Scientist: An arginine on a target loop sits between a glutamate and a phenylalanine of our antibody Fv. The target is a carboxypeptidase regulatory-like domain-containing protein from Pirellulales.

Target sequence: MKRNAFLLGLALLLTTGCFGSSGPQLGKVHGTVTLDGQPLAGATVAFDPVAGGRTSEATTDAEGHFQLQFAAGAEGALLGEHSIRIHTFQARVLTDNGKVQDPGVPEKVPAKYNDETELKRTIERGENNFDFDLDSTQ

Starting Fv: VH: QVQLQQWGAGLLKPSETLSLTCAVYGGYFFSNNWSWIRQPPGKGLEWIGEIDHTGGVHYNPSLKSRVTMSVDTSKNQFSLKVSSVTAADTAVYFCARVIFALQNIAVWGKGTTVTVSS VL: QSVLTQPPSASGTPGQRVSISCSGSSSNTGVVTVWWYQQLPGTAPKLLIFNGKKRPSGVPDRFSGSKSGTSASLAISGLRSEDEADYYCAAFDLINLEDVFGTGTKVTVL

Folding the sequences together gives this model.
């Protein structure tokens, strides 16, 4: 019946767009990042669609794994070709009273993987798994 | 941490163009989206739009005919223009950083009070 | 444009629990994932809860988020005078690709 299908469809429409009739089509994206063979934790991974549209982003965990988010509650990235930027820089974090809470993180990733990125991947409907094995030597 | 400093003219006459600028310090400008939000006196928050480092924009539909946002990547700045202002555009205007790891607006500027007078 | 509806006010005495609801603009629109801001008088909003129930570093655990049916809630347990502020929920509209703020709730500590 229309009422039951509507309630089910509405709940699923807000998660990934898998059941949405008018939301963007997204592909789910998972993967890992290593630098010189070691998991790169705390790195920002940004997928910027070449054809335009909203960037999707994630931060890698302790094992270097990431799962892209298009928005809060919406996993994935737009379909099509993306330029990928990976960086580790984090600015110093101070407490409200001015004490250093976090000294920050310097940039560890060469420019060919961020500002001058050569990384490209194509996102398809469904699951996409991309691993980035980066080399700090240029 | 990311710090946002904002400035612009705070007193305007009707029909003028509001112009505000926000400078970003202590963060990676190129991987983030940036946003403007306003709050009329005694009222709630109204999202104006967001812009990425390439200049790609999304605007609040109720405002988009009068709104232009832009970036200057050489200065790590992003800007808001609102044309043809009226008294209804009187508000505190905030710039903000969208932090993708949080998927939310998480860092706000201190605000700029804009008053449209007769 | 979508609207997130909140009660205009809520109040309690020190030590009490106060809850604030947040729901979509229509009866058939569910709220799946929200975040919450605290705005002290004369200041910019501050992120309080993200992804429904997660707290940024520095936010006390007496602030909690939850979901009940098609609405989300912010709860403040152990209410303190410094909690007197305006509170806003927010969500991302996937159809229109825009952030949507709630109507706001003024919390008064009696």
């Amino acid at each position: 019946m229309k009422r039951n299908a509507f309630l089910l469809g509405l709940a699923l429409l807000l998660t990934t767009g898998c059941f949405g009739s008018s939301g963007p089509q997204l592909g789910k994206v998972h993967g890992t990042v290593t630098l010189d063979g070691q998991p790169l934790a705390g790195a920002t991974v940004a997928f910027d669609p070449v054809a335009g549209g909203r960037t999707s982003e994630a931060t890698t965990d302790a094992e270097g794994h990431f799962q892209l988010q298009f928005a809060a509650g919406a996993e994935g990235a737009l379909l099509g070709e993306h330029s990928i930027r990976i960086h580790t820089f984090q600015a110093r974090v101070l407490t409200d009273n001015g004490k250093v809470q976090d000294p920050g993180v310097p940039e560890k990733v060469p420019a060919k993987y961020n500002d001058e990125t050569e990384l490209k991947r194509t996102i398809e409907r469904g699951e996409n798994n991309f691993d980035f094995d980066l080399d700090s030597t240029q | 941490q990311v710090q946002l400093q904002q400035w612009g003219a705070g007193l305007l006459k009707p029909s003028e163009t509001l112009s505000l600028t926000c400078a970003v310090y202590g963060g990676y400008f190129f991987s983030n989206n940036w946003s403007w939000i306003r709050q009329p006196p005694g009222k709630g928050l109204e999202w104006i739009g967001e812009i990425d480092h390439t200049g790609g924009v999304h605007y609040n539909p109720s405002l988009k005919s009068r709104v232009t946002m832009s970036v200057d990547t050489s200065k790590n700045q992003f800007s808001l223009k609102v044309s043809s202002v009226t008294a209804a555009d009187t508000a505190v205007y905030f710039c903000a950083r969208v932090i993708f790891a949080l998927q939310n607006i998480a860092v706000w500027g201190k605000g700029t009070t804009v008053t449209v007078s007769s | 444009q979508s609207v997130l509806t909140q009660p205009p006010s809520a109040s309690g005495t020190p030590g009490q629990r106060v809850s604030i609801s947040c729901s979509g603009s229509s009866s058939n629109t569910g709220v799946v994932t929200v975040w919450w801001y605290q705005q002290l008088p004369g200041t910019a909003p501050k992120l309080l809860i993200f992804n429904g129930k997660k707290r940024p570093s520095g936010v006390p655990d007496r602030f909690s988020g939850s979901k009940s049916g098609t609405s989300a809630s912010l709860a403040i347990s152990g209410l303190r005078s410094e909690d007197e502020a305006d509170y806003y929920c927010a969500a991302f509209d996937l159809i229109n690709l825009e952030d949507v703020f709630g109507t706001g709730t003024k919390v008064t500590v009696l």

Colleague: That is Arg54, which forms a salt bridge with H:Glu50 and rests against L:Phe92. H: and L: mark the binder's heavy and light chains, target residues have no prefix, and numbering runs sequentially along each chain. Every structure and change in binding here is computed, not measured.

Scientist: True or false: H:Tyr28Leu + L:Leu94Gln would boost affinity.

Colleague: False; predicted affinity falls sharply. In the starting design, H:Tyr28 in CDR-H1 lies against His87, and L:Leu94 in CDR-L3 against Phe70 and Ala74. The variant has no reliably modelled placement. A polar amide may suit that nonpolar patch poorly, but either substitution could be responsible.

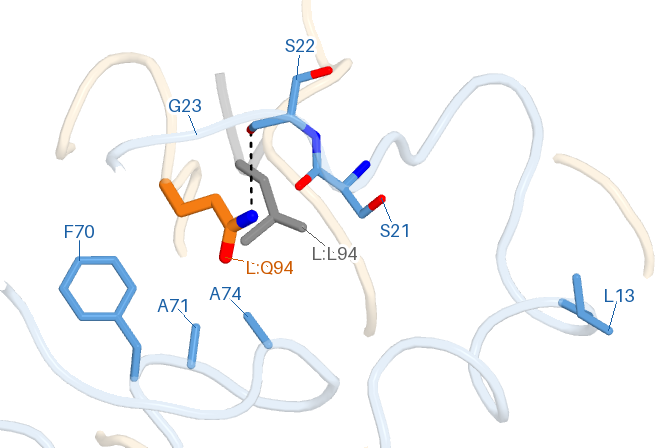
L:Leu94Gln near Phe70, Ala71 and Ala74, with the old side chain gray, the new one orange and target residues blue. Here and below, any dashes link polar atoms that lie close in one sampled model; only those that persist from model to model count as bonds in the text.

Scientist: Choose one label for L:Val32Phe: beneficial, detrimental or neutral.

Colleague: Detrimental, with a large predicted loss. This CDR-L1 valine has no consistent target contact, and with phenylalanine the binding arrangement becomes uncertain. The ring may be too bulky here, though no contact establishes that.

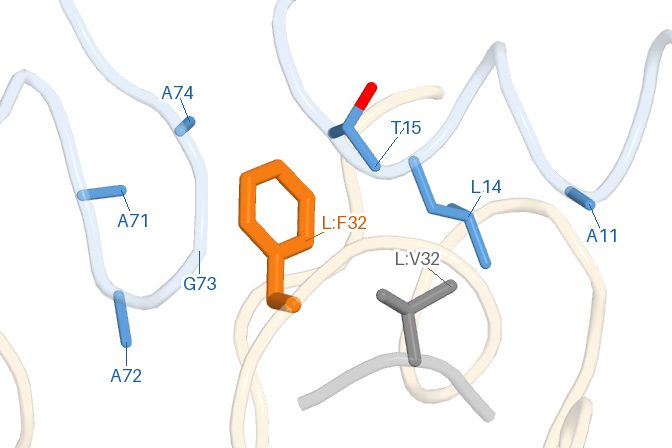
L:Val32Phe laid onto the earlier design's pose, with Ala71, Ala72, Gly73 and Ala74.

Scientist: I'm thinking about L:Asn28Met. Worth it?

Colleague: Probably not; binding is predicted to fall. L:Asn28, also in CDR-L1, does not steadily engage the target, and the variant cannot be placed with confidence. The contacts leave this decline unexplained.

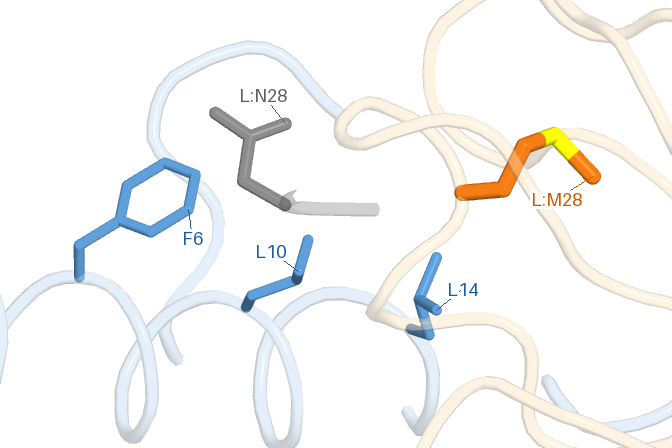
L:Asn28Met laid onto the earlier design's pose, with Phe6, Leu10 and Leu14.

Scientist: If we introduce L:Leu94Glu, should we expect an improvement?

Colleague: No, expect a steep decline. Leucine covers Phe70 and Ala74, whereas glutamate yields no dependable model of the complex. This time the position is isolated, and I infer that a charged group is a poor replacement for hydrocarbon against that patch.

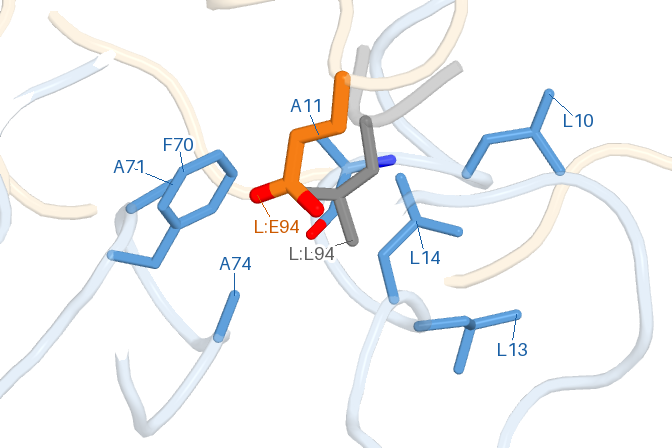
L:Leu94Glu with Phe70, Ala71 and Ala74.

Scientist: True or false: L:Thr33Asp would raise affinity.

Colleague: True, predicted affinity goes up, and this becomes the current lead. Like threonine, aspartate at this CDR-L1 position sits against Ala72, but their backbones now share a hydrogen bond. The binder also shifts, and H:Ala101 meets Gln69. Since the new bond uses main-chain atoms, the gain may reflect better seating more than the added charge.

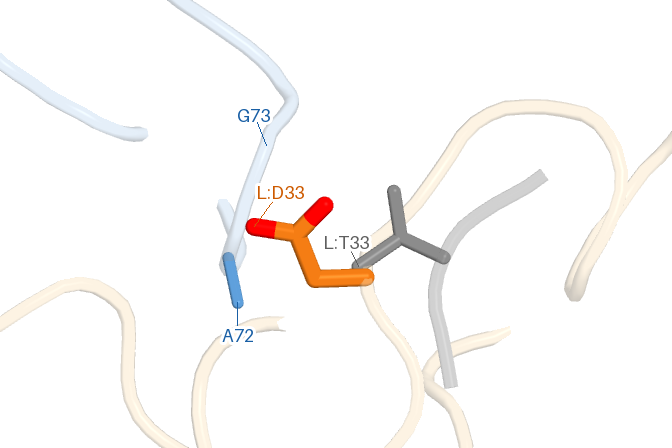
L:Thr33Asp beside Ala72 and Gly73.

Scientist: Is H:Thr54Arg beneficial, detrimental or neutral?

Colleague: Beneficial in the prediction, so it joins the current lead. Threonine in CDR-H2 only grazes Asp48, while the longer, positively charged arginine makes a salt bridge with it. That pairing plausibly drives the gain, although H:Tyr28 also picks up contact with Arg85 and a hydrogen bond to the Asp115 backbone.

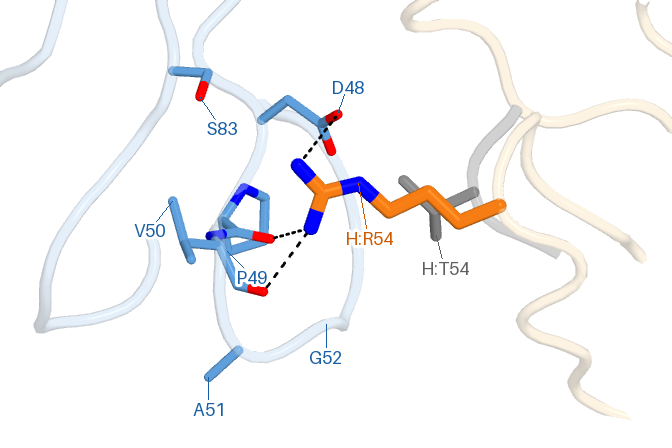
H:Thr54Arg with Asp48, Pro49 and neighboring target residues.

Scientist: Would H:His58Leu be worth making?

Colleague: Probably, yes. A gain is predicted, and it is carried forward. Histidine at this CDR-H2 position has no lasting contact, and leucine just brushes Arg54. Elsewhere, H:Phe30 gains a backbone hydrogen bond to Arg85 and H:Arg54 settles against Asp48, while H:Gln1 loses a backbone bond with Ala91 and H:Tyr28 loses its newly gained contacts. With such a mixed exchange, the cause is unclear.

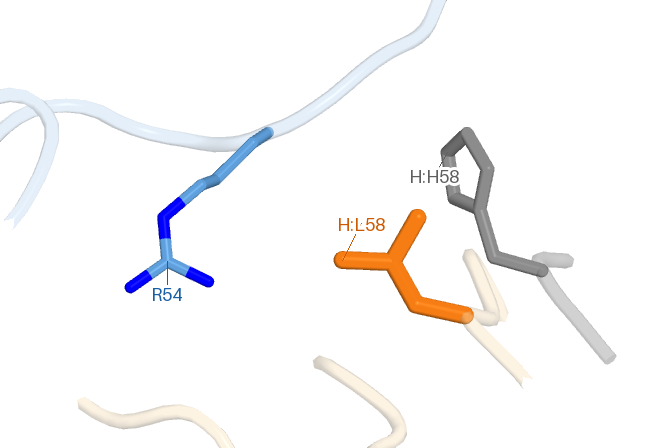
H:His58Leu beside the target's Arg54.

Scientist: Should we expect L:Ile95Leu to improve the binder?

Colleague: No, expect no meaningful change, so isoleucine stays. It rests on Ser21 from CDR-L3, whereas leucine lightly touches Ser21, Ser22 and Gly23. The branching of the side chain seems to matter little against these small residues.

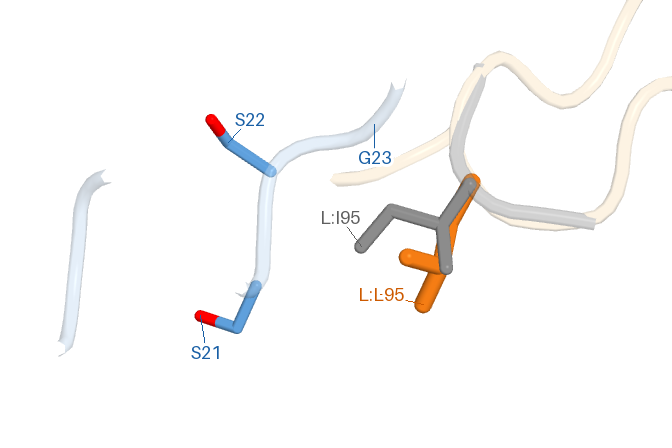
L:Ile95Leu with Ser21, Ser22 and Gly23.

Scientist: True or false: H:Ser31Asn would strengthen binding.

Colleague: False; computed affinity stays about level, and serine is retained. From CDR-H1 of the current lead, serine skims Glu57, Arg85 and His87. The larger asparagine fits more closely against His87, apparently without adding enough to matter.

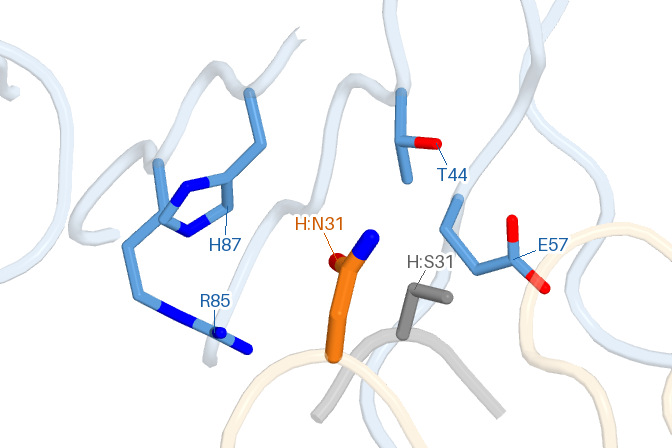
H:Ser31Asn with Glu57, Arg85 and His87.

Scientist: Which label fits H:Glu50Arg + L:Phe92Leu: beneficial, detrimental or neutral?

Colleague: Detrimental, and predicted to be severely so. H:Glu50 in CDR-H2 pairs with Arg54, and its replacement finds no stable partner. In CDR-L3, leucine still meets Arg54 but exchanges phenylalanine's Ala71 contact for Phe70. Contacts around Asp48 and Arg85 rearrange, and H:Tyr28 loses a hydrogen bond to Asp115. Replacing a salt bridge with like charges is a likely cause, but the two substitutions are not separated.

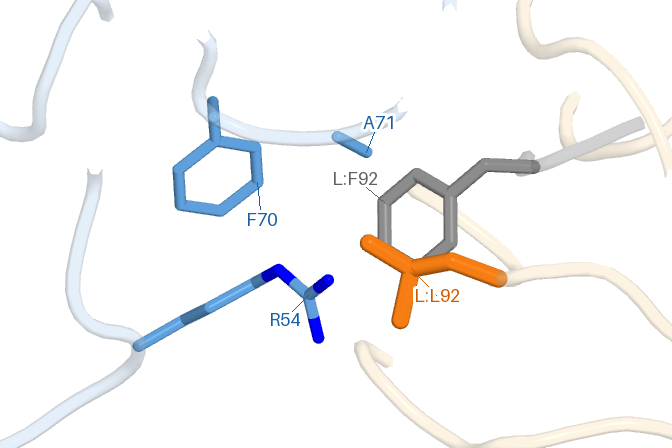
L:Phe92Leu with Arg54, Phe70 and Ala71.

Scientist: I'm considering H:Phe30Ile + H:Gly56Phe. Worth it?

Colleague: Probably, yes. Binding is predicted to improve, and both enter the current lead. Isoleucine in CDR-H1 preserves the backbone hydrogen bond to Arg85. In CDR-H2, glycine has no regular contact, while phenylalanine lies against Gly53 and Arg54. H:His53 also gains contact with Arg85. An aromatic face suits both exposed backbone and arginine, which could explain the gain, though neither substitution can take sole credit.

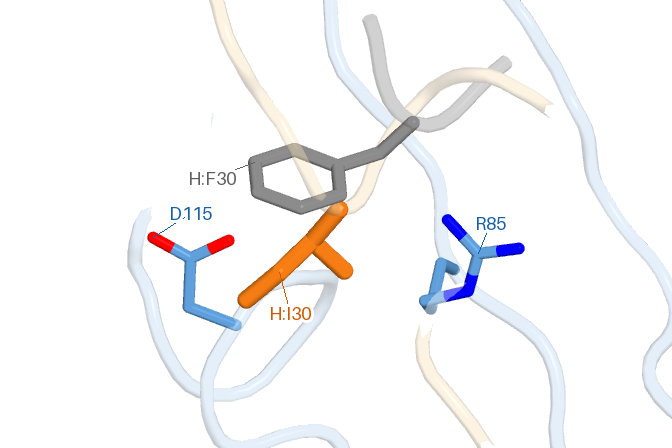
H:Phe30Ile with Arg85 and Asp115.

Scientist: If we introduce H:Tyr28Pro + H:Ser31Arg, should the binder improve?

Colleague: No, expect much the same binding, so neither is kept. By now H:Tyr28 leans on Phe89, and proline does likewise. Arginine replaces serine's faint contacts with packing against His87 and salt bridges to Glu107 and Asp115, while H:His53 leaves Arg85. The cost of stripping water from those charges may cancel their attraction, or the substitutions may offset each other.

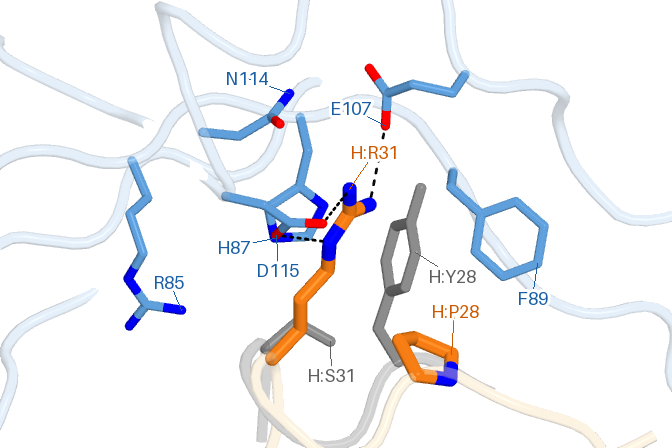
H:Tyr28Pro + H:Ser31Arg with His87, Phe89, Glu107 and Asp115.

Scientist: True or false: L:Val31Ala + L:Ile95Ser would boost affinity.

Colleague: False; modelled affinity holds roughly steady, and the current lead stands. In CDR-L1, valine and alanine both only brush Gly73 and Ala74. Serine trades isoleucine's Ser21 packing for glancing contacts from Ser21 to Gly23, and H:Ala101 gains contact with Ala72. Both substituted positions appear peripheral enough to tolerate smaller side chains.

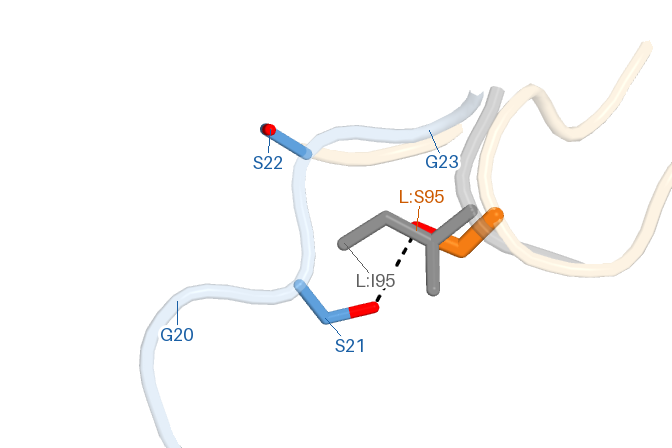
L:Ile95Ser with Gly20, Ser21, Ser22 and Gly23.

Scientist: Pick a label for L:Val32Tyr: beneficial, detrimental or neutral.

Colleague: Detrimental, by a wide predicted margin. Valine now just reaches Ala71, Ala72 and Ala74, and tyrosine presses against them. L:Leu94 loses Ala74 and meets Pro24, while H:Phe56 adds Gly52. Together with the phenylalanine result, this suggests that a ring here crowds the target loop. Closer contact need not mean a better fit.

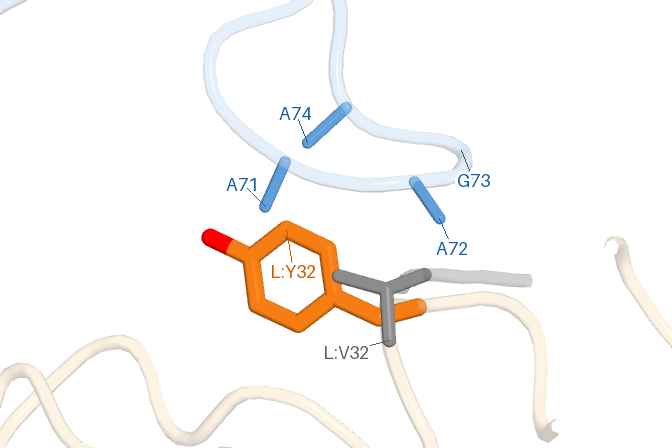
L:Val32Tyr with Ala71, Ala72, Gly73 and Ala74.

Scientist: What about H:Phe100Gly + L:Asp33Gly? Worth making?

Colleague: Probably not; weaker binding is predicted. H:Phe100 in CDR-H3 lies against Glu57, which glycine hardly reaches. L:Gly33 keeps the backbone hydrogen bond with Ala72 but loses the packing there. Lost surface contact or more flexible loops could account for the decline, and I cannot apportion it between the positions.

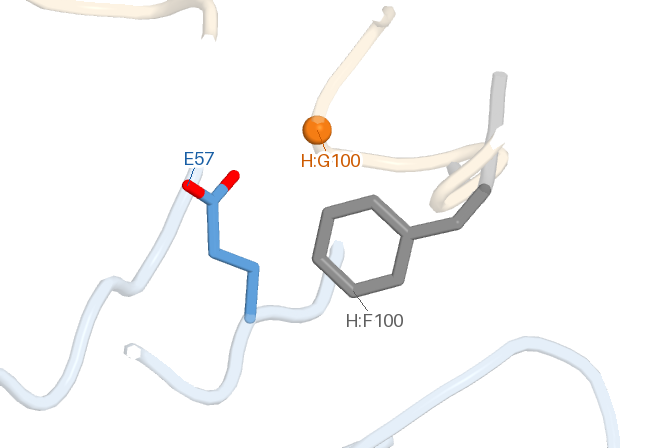
H:Phe100Gly beside Glu57, with the old binder laid onto the new pose.

Scientist: If we introduce H:Val98Ile, should we expect a better binder?

Colleague: No, expect little difference, so valine remains. It has only a marginal contact with Arg54 from CDR-H3, and isoleucine has no persistent one. H:His53 again loses Arg85, which suggests that neither contact contributes much.

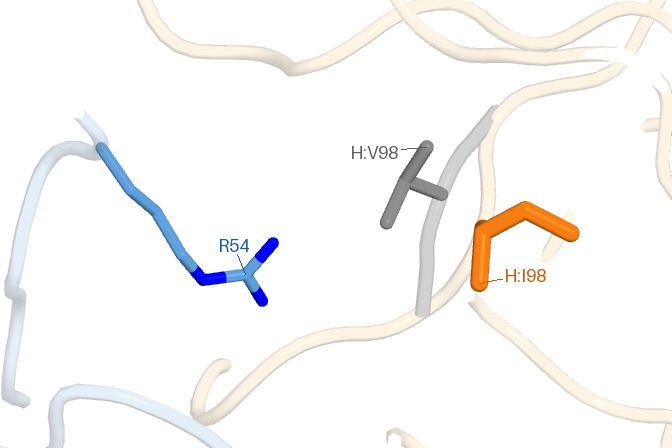
H:Val98Ile near the target's Arg54.

Scientist: Which design comes out best overall?

Colleague: The one carrying H:Phe30Ile + H:Thr54Arg + H:Gly56Phe + H:His58Leu + L:Thr33Asp. It is predicted to bind far better than the start, with a confidently modelled interface.

Its sequence is: VH: QVQLQQWGAGLLKPSETLSLTCAVYGGYFISNNWSWIRQPPGKGLEWIGEIDHRGFVLYNPSLKSRVTMSVDTSKNQFSLKVSSVTAADTAVYFCARVIFALQNIAVWGKGTTVTVSS VL: QSVLTQPPSASGTPGQRVSISCSGSSSNTGVVDVWWYQQLPGTAPKLLIFNGKKRPSGVPDRFSGSKSGTSASLAISGLRSEDEADYYCAAFDLINLEDVFGTGTKVTVL

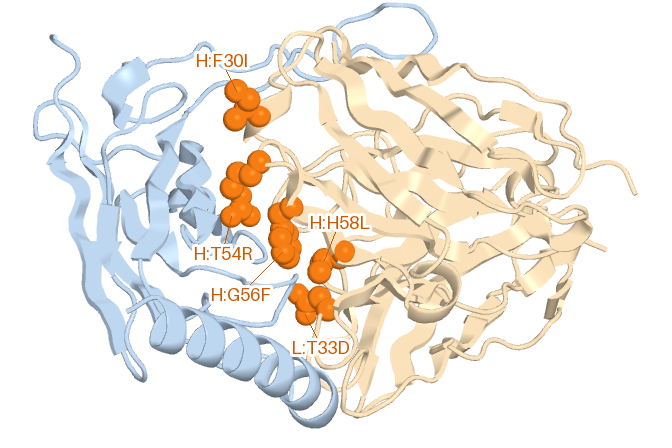
The whole final complex, with the target pale blue, the binder pale orange and side chains that differ from the start as orange spheres.

Scientist: So what does this target want from a binder?

Colleague: The predictions favor surrounding Arg54 with an acidic partner, H:Glu50, and aromatic or aliphatic surfaces from H:Phe56, H:Leu58 and L:Phe92. Nearby, they favor a long, positive hydrogen-bond donor: in the final model, H:Arg54 lies against Asp48 and bonds to Thr55 and the backbones of Pro49 and Gly53.

Along the loop from Phe70 to Ala74, they favor nonpolar L:Leu94, compact L:Val32, and L:Asp33 with both packing and a backbone bond at Ala72. The ring of H:Phe100 against Glu57 also looks worth preserving. H:Ser31, H:Val98, L:Val31 and L:Ile95 appear more forgiving.

They argue against aromatic rings in place of L:Val32, glutamate in place of L:Leu94 and methionine in place of L:Asn28. With less certainty, because the evidence comes from paired substitutions, they also disfavor glutamine at L:Leu94, reversing the charge of H:Glu50, and trimming H:Phe100 and L:Asp33 to glycine.